# Fitting a minibinder to a UspA domain

A tyrosine stood out from one of the target's helices, with an asparagine a turn away and a run of leucine, isoleucine and methionine side chains nearby. This was our site on a UspA domain-containing protein from Desulfobacterales, and against it lay an 88-residue minibinder.

Target sequence: MDKQKVLVPYNFTNYDEKALDFVTRRFADDKGVEVTLFNAYTPVPKIEMRNSVIMEKISSNLAYLQQKIHEHETWIKQAREKLIQNGFSSNRVHHIFRALNKDVAQDIVDLVLDSGFDMVILNRNPGKITRFFTGSVSNKVMKSLKQVDVYVVT

Starting binder: NSERRGRLSRSERERRQDREQRAARRRRRRREIEIAKERIRDLRELLRKVQASGDLSPEIIKELIKQIKFLIKQFEQKLEQLKEDLDD

In silico complex, binder last:
């Protein structure tokens, strides 16, 4: 029995919520499909505590970024639970939340190839700076993954 | 008929909850935008002060500049993403 593995890069935007809705409509009833949500977060450097106002301001901002990483981990788990609530069995939905290694597009490509995903669901933000983040990510992934189905949700 | 009426009432509640969740996410995004702007402004001022400092060793100044620039970059990227999300 061949299960189809679908990767859904998830970056906590309204467009990513539309991608989750699409995935639910298309695959929730298809027991041969497994879905994995993926986010690569930017690691926050650790700085030893210092007794200066400058270092306190830097440390406070680093702590804020670390708090956001913890919140995002909670949110990707909640997105997984939403898919389950909307019809996926729990063993058909997974998540990966890990530190960014190269860049977002390359990390997606590496994960697809290393874990054998058959399909990638990308979200594209039309009418924006399409090549800076989301548009650039989509184009790089499509160029690099010629043997894998890449679907862009608009 | 009561079963059909109950189903419609649940569907309406689900749609209302979805709209309320989207509205809450938009309000959170707006707050996060303002926080990012404030943090960028404060960090740029801090960078100027560090670059103008005569009291610190060059090695310490170099490390402070590196960390402040990292922070500015992260908040600028977050701000751009948040602005794109609000324009849907």
């Amino acid at each position: 029995m061949d299960k189809q593995k679908v990767l859904v890069p998830y970056n906590f935007t309204n467009y990513d919520e539309k991608a989750l809705d699409f995935v639910t409509r298309r695959f929730a009833d298809d027991k041969g499909v497994e879905v994995t949500l993926f986010n690569a977060y930017t690691p926050v450097p650790k700085i030893e505590m210092r007794n200066s106002v400058i270092m306190e301001k830097i440390s406070s901002n680093l702590a804020y970024l670390q708090q956001k990483i913890h919140e995002h981990e909670t949110w990707i788990k909640q997105a997984r639970e939403k898919l389950i609530q909307n019809g996926f069995s729990s063993n058909r939905v997974h998540h990966i939340f890990r530190a960014l290694n190269k860049d977002v597009a390359q990390d997606i490509v590496d994960l697809v190839l290393d874990s054998g995903f058959d399909m990638v669901i990308l979200n594209r933000n039309p009418g924006k700076i399409t090549r800076f983040f989301t548009g650039s990510v989509s184009n790089k992934v499509m160029k690099s993954l010629k043997q894998v189905d890449v679907y862009v949700v608009t | 008929n009561s079963e059909r009426r109950g189903r419609l009432s649940r569907s309406e509640r689900e749609r209302r909850q979805d709209r309320e969740q989207r509205a809450a996410r938009r309000r959170r995004r707006r707050r996060e935008i303002e926080i990012a702007k404030e943090r960028i402004r404060d960090l740029r001022e801090l960078l100027r002060k560090v670059q103008a400092s005569g009291d610190l060793s060059p090695e310490i100044i170099k490390e402070l500049i590196k960390q402040i620039k990292f922070l500015i970059k992260q908040f600028e990227q977050k701000l751009e993403q948040l602005k794109e999300d609000l324009d849907d």

The structures and outcomes here all came from a computational model, so they are plausible predictions that no experiment has checked.

The binder laid its second and third helices along the site, meeting that tyrosine, Y64, and that asparagine, N61. Its tail reached the target's N14 and Y15. At each step a script changed the binder, and the result was compared with the best design so far, the incumbent.

## 1. E84L + D85A

We began at the end of the binder's third helix. E84 rested against the target's K128, while D85 touched the target's T13 and hydrogen-bonded to N14.

The variant ranked worse. L84 still reached K128, but A85 held nothing steadily, and the binder's Q81 lost its bond to the target's N11 backbone. The binder's F70 and Q74 also left the target's T42. Removing polar anchors may have loosened the whole helix.

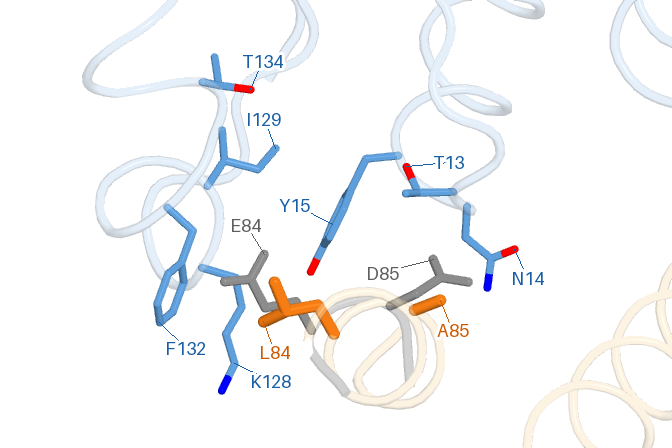
E84L + D85A near the target's T13, N14 and K128, with old side chains gray, new ones orange and target residues blue. In every panel, a dashed line is a polar contact in that particular model; the description keeps to bonds found in a majority of the models.

## 2. L64V + L71N

Both leucines belonged to the binder's third helix. L64 lay on the target's I54 and M55, and L71 on its I58, N61 and L62.

This pair ranked far worse, and the model could no longer place the binder with confidence. Valine is shorter than leucine, and asparagine is polar, so a loss of hydrophobic packing seemed likely. We could not divide the blame.

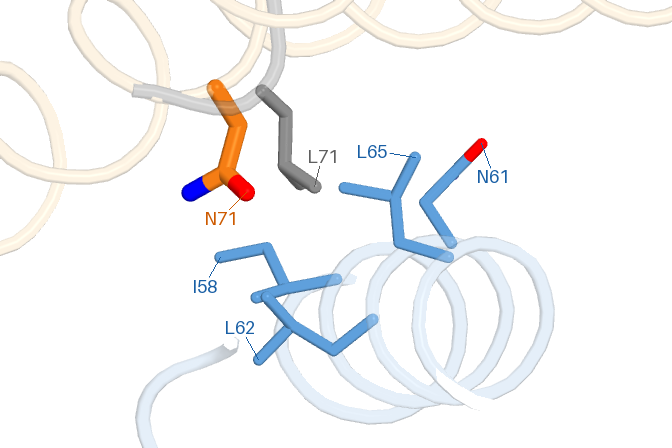
L71N, overlaid on the earlier pose, beside the target's I58, N61, L62 and L65.

## 3. E32K + R39T

On the binder's second helix, E32 formed a salt bridge with the target's K68. R39 hydrogen-bonded to the target's N61 and leaned on Y64.

The design ranked far lower, with no trustworthy pose. Either change could have done it: lysine would face a like charge, and threonine is probably too short to do the arginine's two jobs.

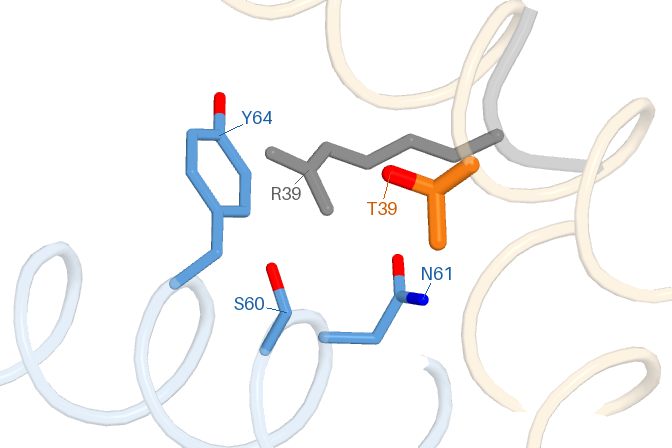
R39T, superimposed on the earlier pose, with the target's S60, N61 and Y64.

## 4. R28S + E84Q

The binder's R28 lay against the target's W75, and E84 against the target's K128.

The ranking hardly moved, so the incumbent stayed. S28 made no lasting contact, Q84 only grazed the target's R131, and the binder's D85 gained a hydrogen bond to the target's N14. Arginine on tryptophan can be a favorable pairing, but here it appeared dispensable.

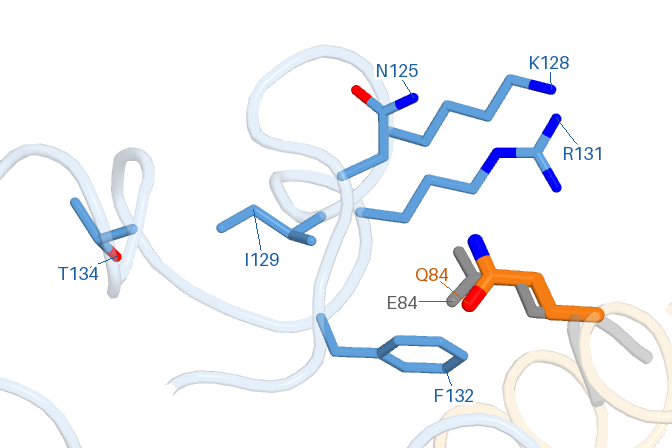
E84Q among the target's K128, I129, R131 and F132.

## 5. R25N + F70W

R25, on the binder's second helix, just brushed the target's N14 and E17. F70, on the third, sat against the target's T42, P45 and L62.

This variant ranked better and became the incumbent, carrying both changes forward. N25 had no steady partner. W70 kept P45 and L62 and added the target's L65, although both it and the binder's Q74 were now off T42. The broader ring plausibly covered this hydrophobic patch more fully, but the step alone could not separate the changes.

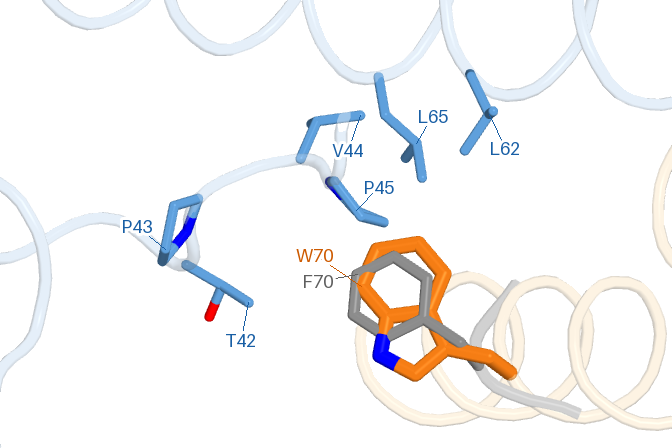
F70W beside the target's T42, P45, L62 and L65.

## 6. Q67M + W70Y

The binder's Q67 touched the target's I47 and I58. One turn along, W70 covered the target's P45, L62 and L65.

Together these changes ranked lower. M67 kept I58 and traded I47 for L62, while Y70 retained only P45. A smaller ring with a polar hydroxyl probably suited the leucines less well, though the methionine may have contributed.

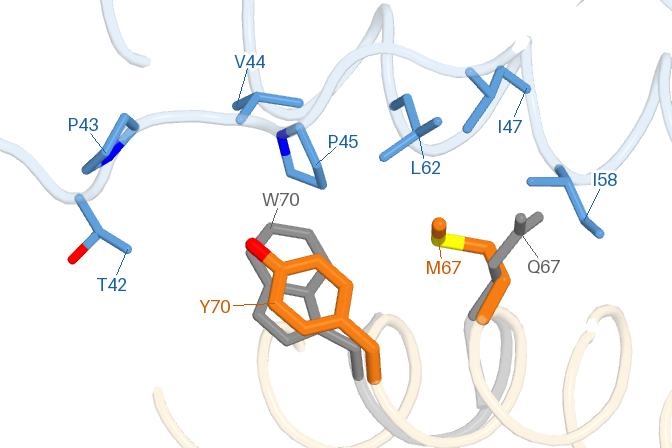
Q67M + W70Y with the target's P45, I47, I58 and L62.

## 7. R29Q + E80Q

In the incumbent, the binder's R29 hydrogen-bonded to the target's N14, and E80 made a salt bridge with the target's R131.

The result ranked about level, and neither change was kept. Q29 only skimmed the target's F12 and T13, and Q80 lost the bridge. The binder's N25 picked up a bond to N14, perhaps compensating, while its D18 came near the target's like-charged D21. Exposed polar contacts compete with water, which may explain the small cost of losing them.

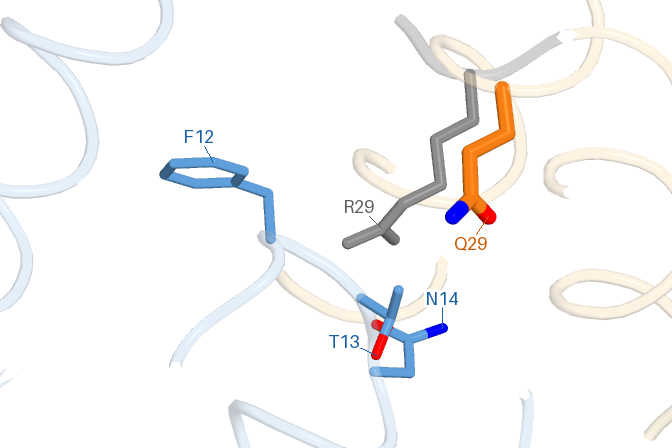
R29Q next to the target's F12, T13 and N14.

## 8. R29E + R39Q

Here two arginines of the binder's second helix were replaced. R29 bonded to the target's N14, and R39 engaged the target's N61 and Y64.

The variant ranked far worse. E29 behaved much as Q29 had, with the same shifts at the binder's N25 and D18. Q39, however, lost Y64 and scarcely reached N61. That pointed toward position 39, though the new negative charge at 29 could also have hurt.

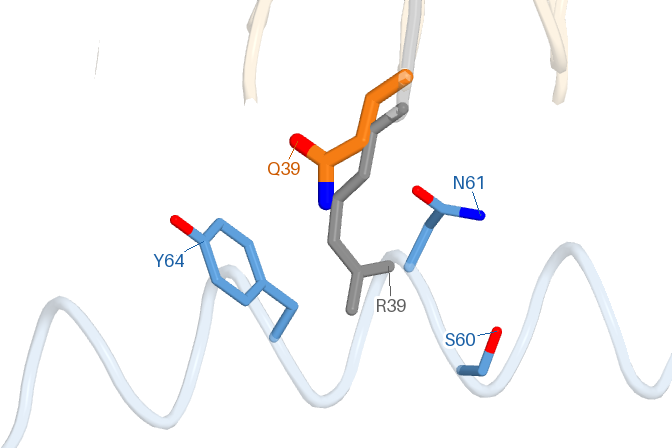
R39Q facing the target's S60, N61 and Y64.

## 9. R39L + E80L

Leucines went in for the binder's R39, partner of the target's N61 and Y64, and for E80, partner of the target's R131.

They ranked far below the incumbent, and the pose became unreliable. Leucine might rest on a tyrosine, but its side chain cannot hydrogen-bond to an asparagine. Since the bridge from E80 had been expendable in step 7, losing R39 was the likelier cause.

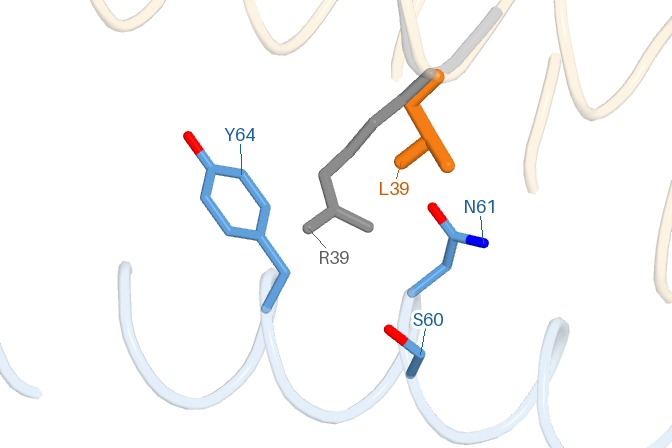
R39L, placed on the earlier pose, near the target's S60, N61 and Y64.

## 10. E84L + D85A

The pair from step 1 returned on a different incumbent. Now the binder's E84 both touched and salt-bridged the target's K128, while D85 merely rested on the target's T13.

The ranking was essentially unchanged, and the incumbent stood. L84 grazed the target's Y15 and T130. A85 kept T13 and made a backbone hydrogen bond to the target's N14, while the binder's D88 lost its bond to Y15. D85 had been doing less in this model, so there was perhaps less to lose.

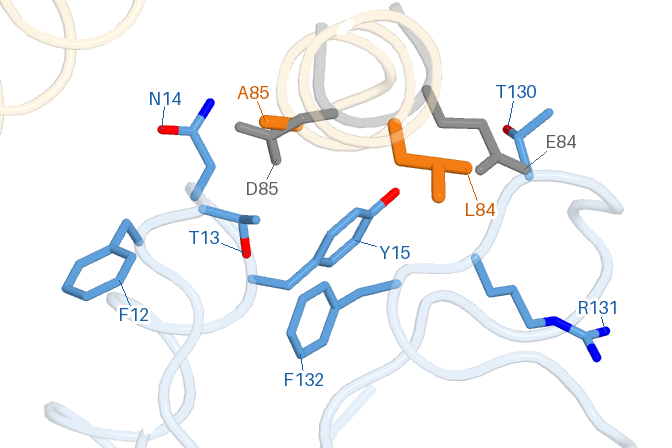
E84L + D85A with the target's T13, N14, Y15 and T130.

## 11. E14F + F75Y

The binder's E14, early in the second helix, had no steady target contact. Its F75 nestled against the target's N61, Y64 and L65.

This design ranked neither higher nor lower to any clear degree and was set aside. Y75 kept the packing and added a hydrogen bond to N61, and F14 reached the target's N86. Elsewhere the binder's R29 touched the target's N14, and its R22 bridged to the target's D21, with its D18 close to that same negative charge. Burying a hydroxyl costs its bonds to water, which may have offset the new bond.

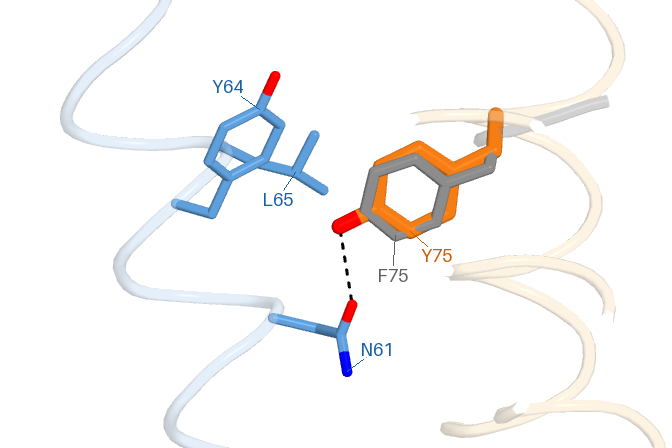
F75Y against the target's N61, Y64 and L65.

## 12. L43Y + V50L

L43, on the binder's second helix, touched the target's N61. V50, in the following loop, touched the target's I54.

With both enlarged, the design ranked far worse and had no dependable placement. The tyrosine may have crowded the well-surrounded N61, or the leucine may have disturbed the loop, but no contacts were available to decide.

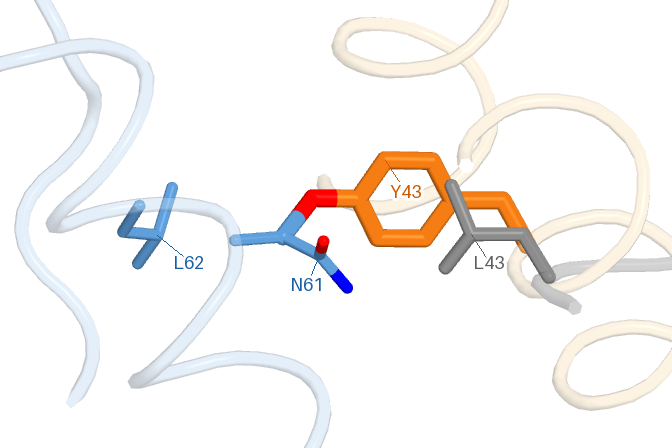
L43Y near the target's N61 and L62.

## 13. R39E + E84D

This step reversed the charge of the binder's R39, which held the target's N61 and Y64. It also shortened E84, which was paired with the target's K128.

The variant ranked far lower, without a credible pose. Position 84 had tolerated glutamine and, in step 10, leucine, so suspicion fell on 39. Threonine, glutamine, leucine and glutamate all lack arginine's reach and its flat, hydrogen-donating tip.

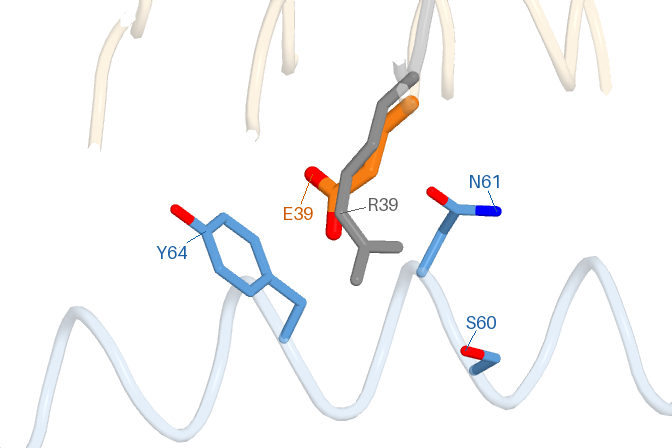
R39E, mapped onto the earlier pose, with the target's S60, N61 and Y64.

## 14. V50P + D87E

Both positions lay outside the binder's helices. V50 touched the target's I54, and D87, in the tail, had no steady contact.

The pair ranked higher, and both changes passed into the new incumbent. Neither P50 nor E87 held the target, so their own contacts did not explain the gain. However, the binder's L64 now met the target's I58, and its K49 no longer sat close to the target's like-charged K57. Proline may have reshaped the loop helpfully, though its effect was not isolated.

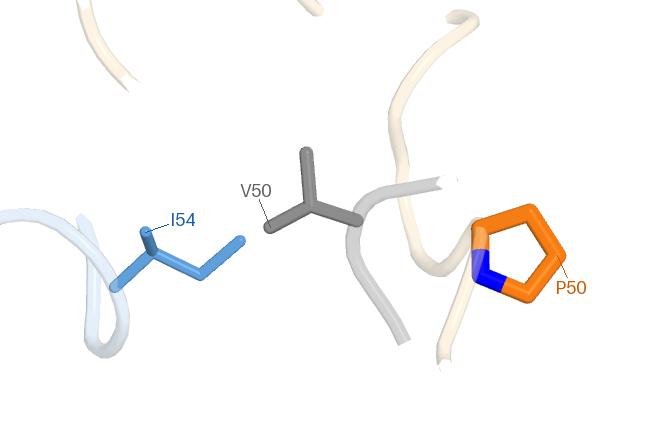
V50P beside the target's I54.

## 15. S9T + N25R

Neither S9, in the binder's first helix, nor N25, in its second, had a steady partner on the target.

The variant ranked about the same, leaving the incumbent in place. T9 stayed clear of the target, and R25 only brushed the target's N14. Since restoring the arginine made little difference, tryptophan was probably the useful change in step 5.

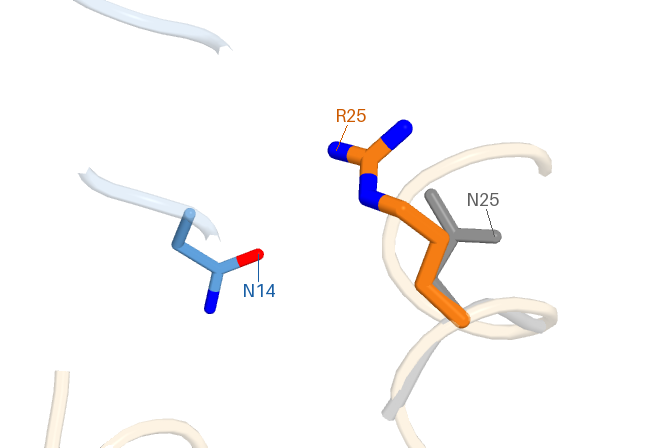
N25R near the target's N14.

## What this target wanted

The best design was the incumbent from step 14, carrying R25N + V50P + F70W + D87E. It ranked better than the start, and its interface was predicted with confidence.

Final binder: NSERRGRLSRSERERRQDREQRAANRRRRRREIEIAKERIRDLRELLRKPQASGDLSPEIIKELIKQIKWLIKQFEQKLEQLKEDLED

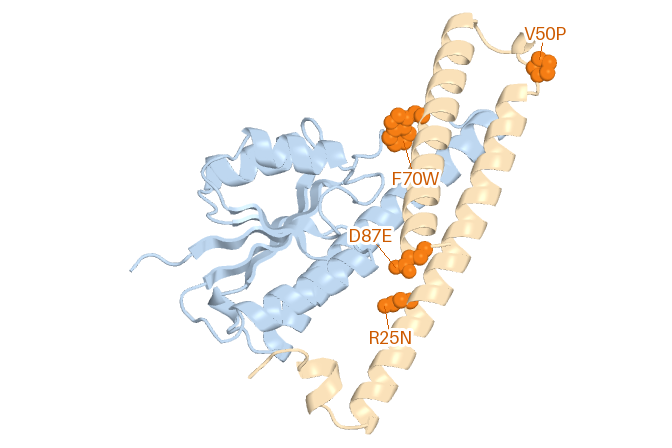
The final complex, with the target pale blue, the binder pale orange and side chains that differ from the start as orange spheres.

The predictions favored a hydrophobic face along the target's helix. The binder's L46, L64, I68 and L71 covered the stretch from the target's I54 to L62. A broad aromatic at binder position 70, preferably tryptophan, spanned the target's P45, L62 and L65. At 75, phenylalanine or tyrosine could lie against the target's N61, Y64 and L65.

They also favored arginine at binder position 39, bonding to the target's N61 while resting on Y64. Every variant without it ranked far worse, although each carried a second change. An acid at 32, opposite the target's K68, looked sensible but was never tested alone.

The rim was more forgiving at binder positions 25, 28, 29, 80 and 84, while the tolerance of 85 seemed to depend on context. The loop did well with proline at 50, alongside E87. What the predictions discouraged was replacing R39, making the core leucines smaller or polar, and adding bulk at 43 and 50 together.